# Side-chain preferences at a nanobody interface

The target is a helix-turn-helix transcriptional regulator from Pseudomonas.

Target sequence: MVSIQNNKKGNKRSQKNLHLSERTLKAIVDYIESEISLAISVSEMAEIATQSRFYFARTFRASTGRSPQSYVLDSRLRRAEFLLSETDISLSKIANDSGFNSHSYFTTTFKKRIGITPGQYRDLHR

Starting nanobody, numbered sequentially along the chain: ELQLVESGGGLVQAGGSLTVSCAASGDISNINSMGWSRQAPGKERELVAEIFIKVNGLYADTVKGRFTISRDNAKNTLYLQMNSLKPEDTAMYYCAAQKKRGYFIDPHWGQGTQVTVSG

Computed backbone of the complex, before any changes:
Amino acid sequence: MVSIQNNKKGNKRSQKNLHLSERTLKAIVDYIESEISLAISVSEMAEIATQSRFYFARTFRASTGRSPQSYVLDSRLRRAEFLLSETDISLSKIANDSGFNSHSYFTTTFKKRIGITPGQYRDLHR
Amino acid sequence: ELQLVESGGGLVQAGGSLTVSCAASGDISNINSMGWSRQAPGKERELVAEIFIKVNGLYADTVKGRFTISRDNAKNTLYLQMNSLKPEDTAMYYCAAQKKRGYFIDPHWGQGTQVTVSG
């Protein structure tokens, strides 16, 4: 009898191959950044990886330390910081151009992650 | 590639003072702001102070009047002078630079320096 531990180690070896390749990860990150102002679906990210949605969530977290949804949110905030510092467009348009559906959600999330409101952030770059 | 190296942490008595430093080297172009964040055990990382290229610095309410952020552009070094230290200031202190990359602002972090305030 192959020990149950040997069979479990074999299964654990296949589970330990959960990381995305560097090339695949880069393609997914490029997709996120090119589509930042639009709806981004986990299913489309998984298709780039040629994986099911559920398997992709595991491999993406193993590769980045973040869920796909959290990674997208952080990318949108990094885009918003750029627009706040480098342009004079309205806060409402920045929320939209960064992919937020709601100006109030944008403002609350930005302050939680950055420490000040979007308006305050912009004022500090004047 | 941008590198940030913190130093100057250590053990200090409550009510004491300490200065931490952050030396920036490598690709220091396109830095939008620099600042200090801290993380105590079991807590989330929080902004302490930030200095912007174009404007005066920003401070968390919990450190206003006690902490001063400054920058020596000739040395590419950021400082945080901490006065009237309290045990609740105990944390790992991280230097950060907000750097433009294409159409995004990306944070860059140092490794951190430990500040411990004994009561």
């Amino acid at each position: 009898m192959v020990s149950i531990q040997n069979n479990k180690k074999g299964n654990k070896r296949s589970q330990k191959n959960l990381h995305l390749s560097e090339r695949t990860l880069k393609a997914i990150v490029d997709y996120i950044e090119s589509e930042i102002s639009l709806a981004i679906s986990v299913s489309e990210m998984a298709e780039i990886a040629t994986q099911s949605r559920f398997y992709f969530a595991r491999t993406f977290r193993a590769s980045t330390g973040r869920s796909p949804q959290s990674y997208v949110l952080d990318s949108r905030l990094r885009r918003a910081e750029f627009l706040l510092s480098e342009t004079d467009i309205s806060l409402s348009k920045i929320a939209n151009d960064s992919g937020f559906n709601s100006h109030s959600y944008f403002t609350t999330t930005f302050k939680k992650r950055i420490g000040i409101t979007p308006g305050q952030y912009r004022d500090l770059h004047r | 590639e941008l590198q940030l190296v913190e130093s100057g942490g250590g053990l200090v008595q409550a009510g004491g003072s300490l200065t931490v430093s952050c030396a920036a080297s490598g690709d220091i172009s396109n830095i939008n702001s620099m600042g200090w964040s801290r993380q105590a055990p079991g807590k989330e990382r929080e902004l302490v102070a930030e200095i912007f290229i174009k404007v005066n610095g920003l401070y968390a309410d919990t450190v206003k009047g006690r902490f001063t952020i400054s920058r020596d552009n000739a040395k590419n070094t950021l400082y945080l002078q901490m006065n009237s230290l309290k045990p609740e200031d105990t944390a790992m202190y991280y230097c950060a630079a907000q750097k433009k990359r294409g159409y995004f602002i990306d944070p860059h972090w140092g490794q951190g320096t430990q500040v411990t305030v004994s009561g």

Nothing here is measured in an assay: all structures and effects on binding are a model's predictions.

## CDR3 and the target helices

The first step, Q98R in CDR3, is predicted to improve binding greatly. Glutamine only grazes target E81, whereas the longer, positively charged arginine forms a salt bridge with it and a hydrogen bond to the backbone of target I114. Binder K54 also gains a hydrogen bond to the backbone of target H125. The new charge pairing is the likeliest source of the gain, and this variant becomes the running best.

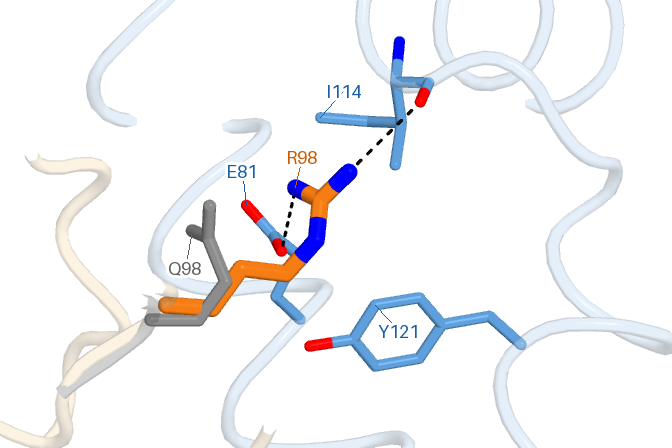
Q98R beside target E81, I114 and Y121, with the old side chain in gray, the new one in orange and target residues in blue. Only one of the repeated predictions is pictured each time, with dashes for its possible hydrogen bonds; the text follows the consensus of the predictions, so the two can differ.

The next step combines Y103Q and I105W in CDR3 and is predicted to destabilize the complex severely. Binder I105 packs against target E81 and F82 and shares a backbone hydrogen bond with target R78. Tryptophan keeps the packing and reaches target S85 and E86, but loses that bond, while Q103 stays against target R79 and F82. The pose shifts, and binder F52 and K54 lose contacts at the target's C-terminus. The bulky indole may displace the nanobody, although its effect is not isolated. Neither edit is kept.

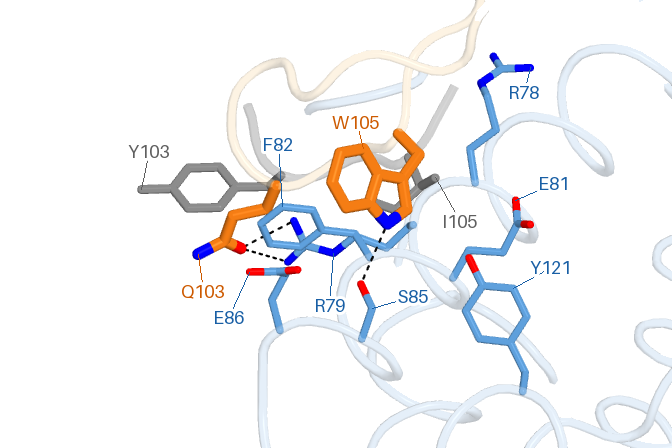
I105W and Y103Q with target R78, R79, E81, F82, S85 and E86.

R101Y, also in CDR3, is predicted to be very harmful. The arginine forms a salt bridge with target E33, despite lying near the like charge of target R78. With tyrosine, the nanobody cannot be placed reliably. A neutral ring presumably cannot replace the charge pairing, and R101 stays.

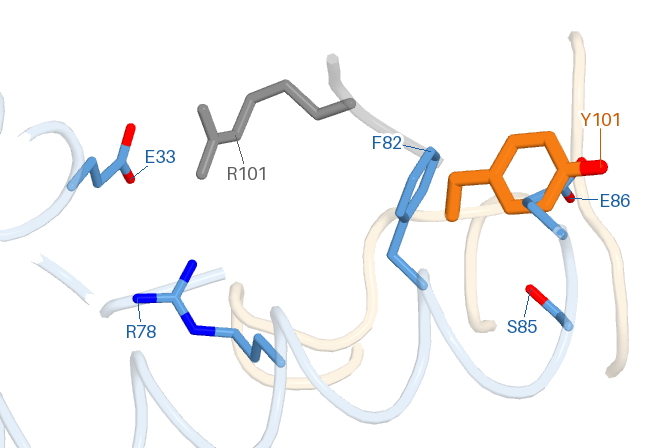
R101Y laid onto the earlier design's pose, with target E33, R78 and F82.

Together, F52V in CDR2 and F104V in CDR3 are predicted to impair binding sharply. Binder F52 rests against target L124 and H125, and binder F104 against target E33, I36, R78 and R79. The double variant has no dependable pose and is dropped. Valine may be too short to span the patch under F104, but the two edits cannot be judged separately.

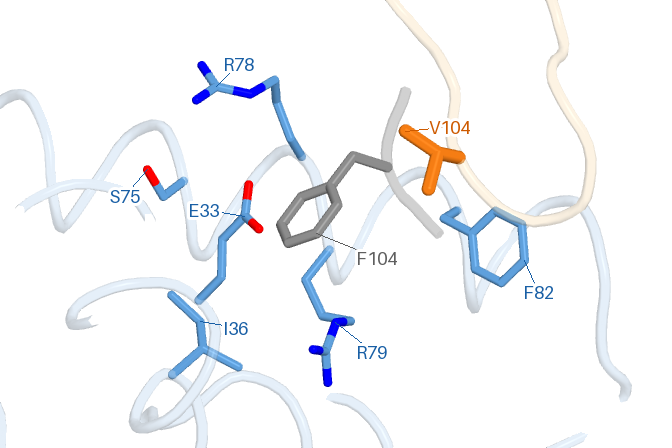
F104V among target E33, I36, R78 and R79.

The CDR3 pair R101K and F104Y is predicted to destabilize the complex markedly. Lysine retains the charge but loses the salt bridge to target E33 and finds no lasting partner. Tyrosine preserves the ring's packing and adds a hydrogen bond to the backbone of target E33, while binder K54 loses its bond to target H125. Read alongside R101Y, this suggests that arginine's reach and branched head matter, though the added hydroxyl could also carry a cost. The running best is unchanged.

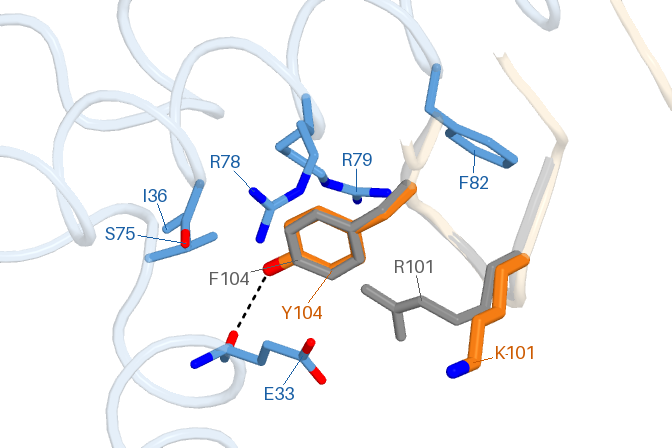
F104Y and R101K with target E33, I36, R78 and R79.

G102S, in the middle of CDR3, is predicted to be highly harmful. Glycine only brushes target F82, yet the serine variant yields no reliable pose, so direct contacts do not explain the result. Glycine may permit a backbone conformation that positions its neighbours R101 and F104, and it is retained.

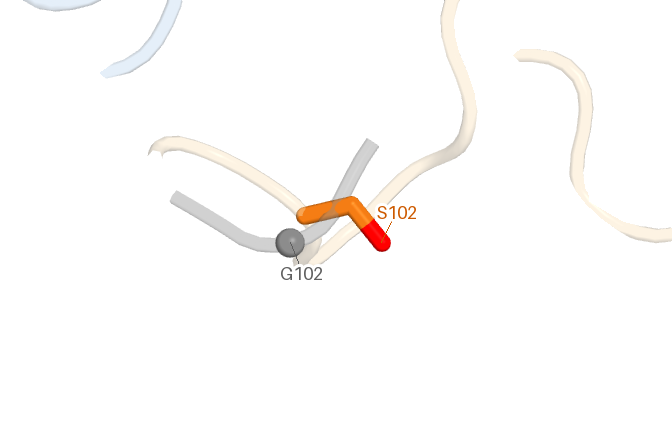
G102S, with no target residue close enough to be drawn.

## CDR1, CDR2 and the target's C-terminal end

The step joining N32K in CDR1 with G57T in CDR2 is predicted to improve binding. Position 32 exchanges packing against target H125 for a salt bridge with target E86, and T57 lightly touches target L124, where glycine has no steady contact. Nearby, binder N56 gains a hydrogen bond to the backbone of target L124, as binder V55 leaves that leucine and binder K54 loses its bond to target H125. The salt bridge is a plausible contributor, but neither edit is tested alone. Both enter the running best.

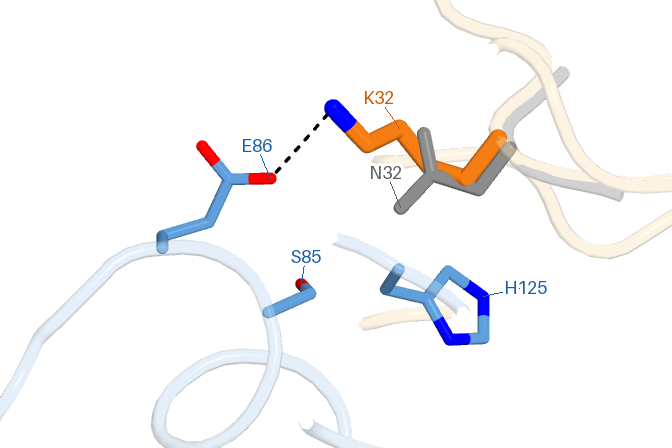
N32K with target S85, E86 and H125.

N56P in CDR2 is predicted to impair binding severely. Asparagine packs against target L124 and hydrogen-bonds to its backbone, whereas proline, which has no donor, hardly reaches it. Binder V55 regains contact with that leucine, but binder K54 comes away from target R126. The lost bond and a more constrained loop may both contribute, and N56 remains.

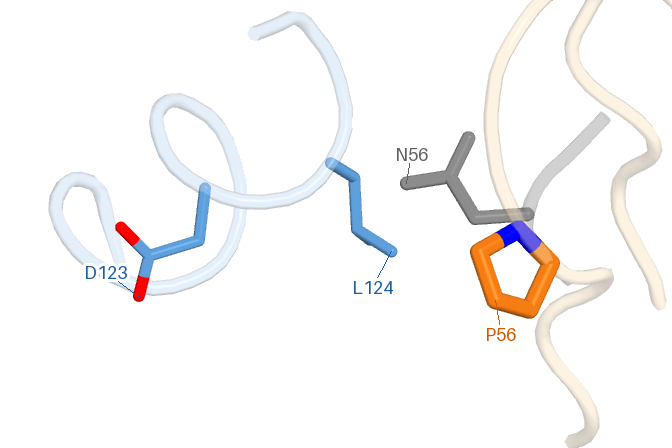
N56P beside target D123 and L124.

In CDR1, S33N is predicted to be harmful. Asparagine turns a marginal contact with target H125 into a hydrogen bond, but binder R98 stops packing against target Y121. The new bond apparently does not repay the disturbance next door, so the edit is set aside.

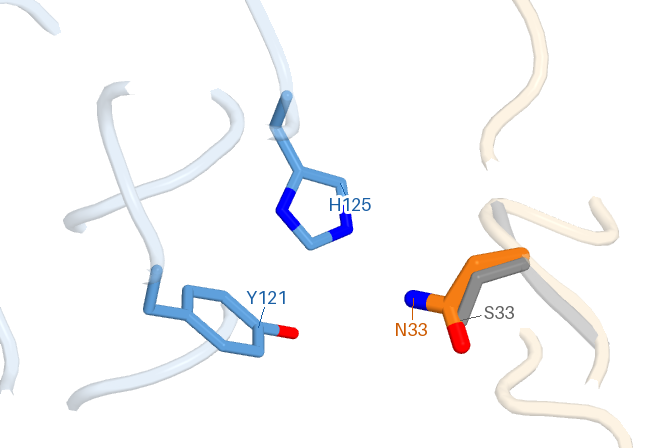
S33N with target Y121 and H125.

F52T in CDR2 is predicted to stabilize the complex. Threonine packs against target L124 and H125 as phenylalanine does, and binder E50 now meets target L124 as well. The smaller side chain may let this face of the nanobody settle closer. F52T joins the running best.

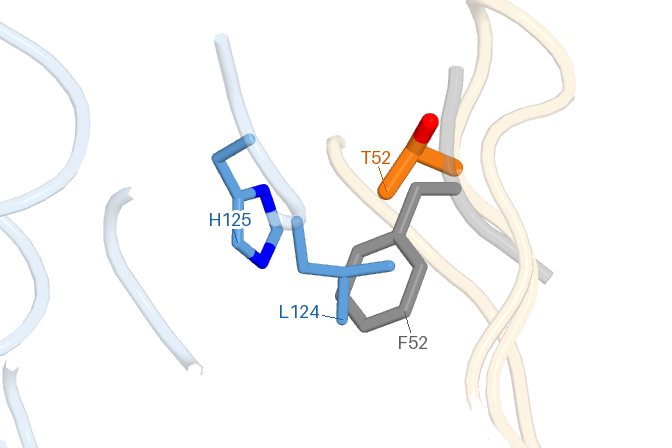
F52T against target L124 and H125.

Combining T52N and N56W in CDR2 is predicted to be very harmful. N52 makes a hydrogen bond to the backbone of target L124 but no longer packs against target H125. W56 gives up the original bond to that backbone and only skims target L124 and R126. Moving the bond to another position seems not to compensate for the lost packing, though either edit could dominate. Both are discarded.

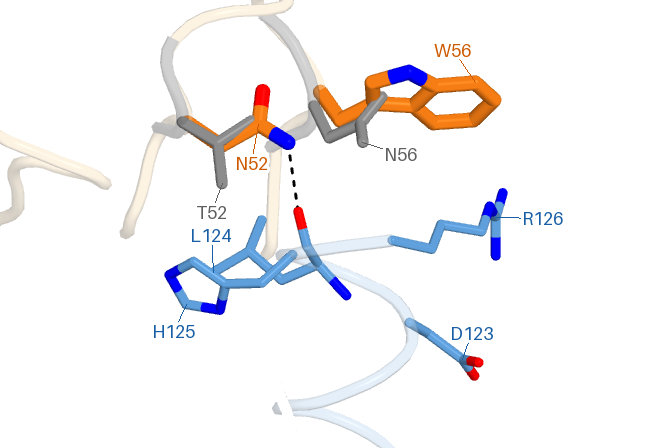
N56W and T52N with target D123, L124, H125 and R126.

## The helical face around target F82

Y103G in CDR3 is predicted to be harmless, with no clear gain. The ring's packing against target F82 disappears, but the hydrogen bond to target R79 survives because it uses the binder's backbone. Binder K100 also gains contact with target E86. The side chain at 103 therefore appears dispensable, although the running best keeps tyrosine.

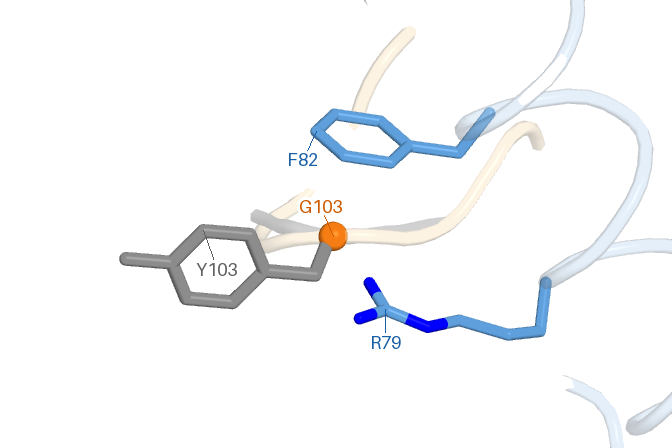
Y103G beside target R79 and F82.

K32R in CDR1 with R98K in CDR3 is predicted to leave binding about the same. The respective salt bridges to target E86 and E81 persist. Position 98 loses its packing against target Y121, while binder K100 picks up target E86. Positive charge seems to be the main requirement at these sites, unless opposing effects cancel. The pair is not carried forward.

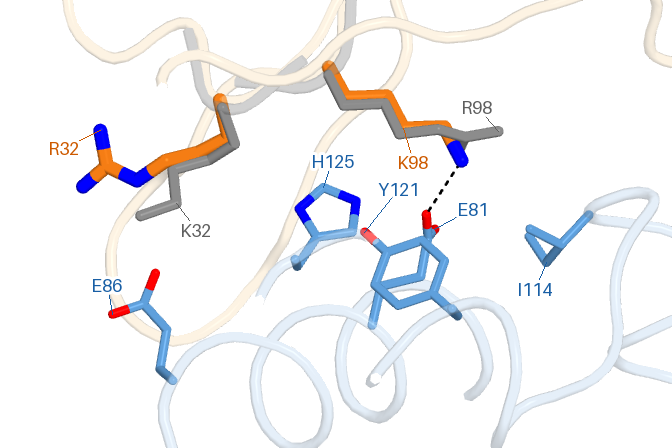
R98K and K32R with target E81, E86 and Y121.

I105D in CDR3 is predicted to destabilize the complex greatly. Isoleucine lies against target E81 and F82, with its backbone bonded to that of target R78, and the aspartate variant has no trustworthy pose. A likely reason is that it removes nonpolar packing and puts a negative charge beside target E81. I105 stays.

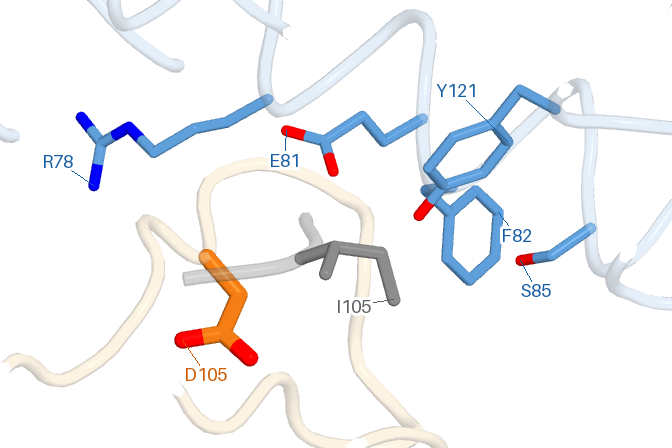
I105D laid onto the earlier design's pose, with target R78, E81 and F82.

At the neighbouring position, F104H is predicted to impair binding. Histidine still packs against target E33, R78 and R79, but loses target I36. The smaller, more polar ring probably suits this hydrophobic spot less well, and phenylalanine is retained.

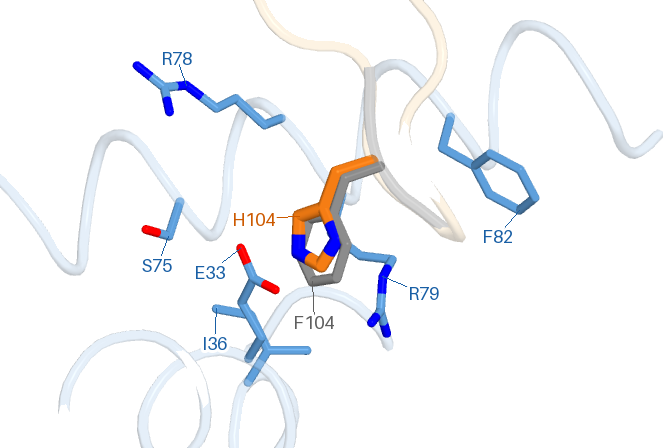
F104H among target E33, I36, R78 and R79.

## CDR2 position 52 and the middle of CDR3

T52K is predicted to be strongly harmful. Lysine keeps the packing against target L124 and H125 and adds hydrogen bonds to the backbones of target H125 and R126, so the contacts do not account for the loss. Confining a long, charged side chain here may cost more than those bonds return. T52 remains.

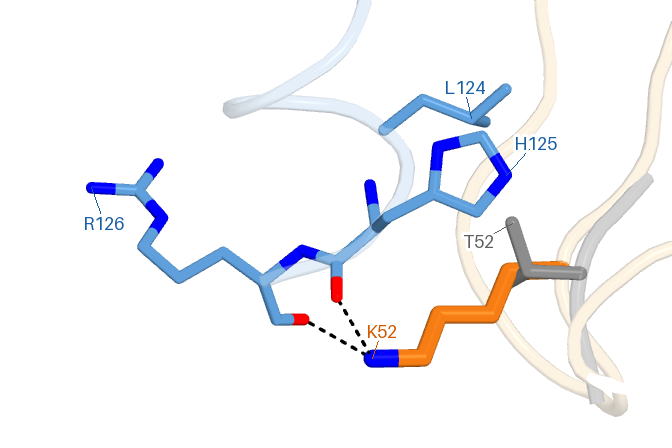
T52K with target L124, H125 and R126.

T52I together with G102N is predicted to impair binding greatly. In the running best, T52 lies against target L124 and H125 and G102 scarcely meets target F82; the variant cannot be placed with confidence and is dropped. Given G102S, losing glycine could suffice to explain this, which leaves the effect of isoleucine unresolved.

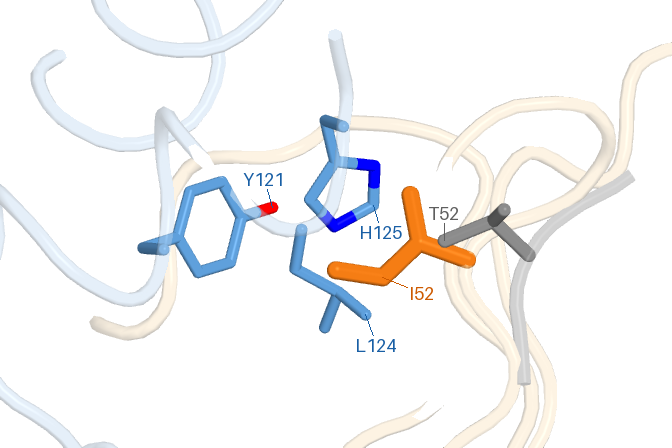
T52I laid onto the earlier design's pose, with target Y121, L124 and H125.

Y103F in CDR3 is predicted to be neutral for binding. The backbone hydrogen bond to target R79 and the packing against target F82 both persist. Elsewhere, framework E44 gains a salt bridge with target K112 and binder D106 packs against target R78, without evident benefit. The hydroxyl appears unnecessary, in agreement with Y103G, and the running best stands.

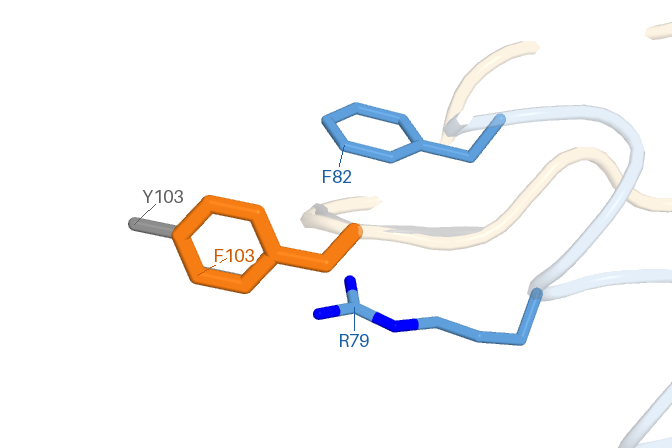
Y103F beside target R79 and F82.

## The interface as a whole

The best design overall carries N32K, F52T, G57T and Q98R. It has a confidently modelled interface and is predicted to bind far better than the starting nanobody.

Final sequence: ELQLVESGGGLVQAGGSLTVSCAASGDISNIKSMGWSRQAPGKERELVAEITIKVNTLYADTVKGRFTISRDNAKNTLYLQMNSLKPEDTAMYYCAARKKRGYFIDPHWGQGTQVTVSG

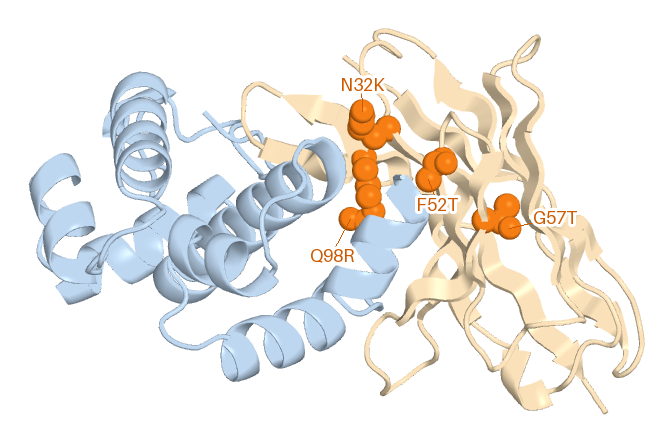
The whole final complex, with the target in pale blue, the binder in pale orange and side chains that differ from the start as orange spheres.

The predictions favor a binder that meets three target glutamates with positive charges: position 32 for E86, 98 for E81 and 101 for E33. Lysine or arginine appears acceptable at the first two, whereas 101 seems to need arginine. Hydrophobic CDR3 residues complete this face, with F104 reaching target I36 and I105 covering target E81 and F82. Glycine is favored at 102, while 103 bonds through its backbone and tolerates both glycine and phenylalanine. At the target's C-terminal end, the preference is for a compact threonine at 52 and an asparagine at 56 that bonds to the backbone of target L124.

The same predictions argue against replacing binder R101 or G102, shrinking the ring at 104, or placing an acid at 105, lysine at 52, proline at 56 or asparagine at 33. Tryptophan at 56 or 105 is also suspect, though each appears only in a paired edit. An added hydrogen bond is not enough to improve predicted binding here, and the favored designs preserve the surrounding packing and charge pairing.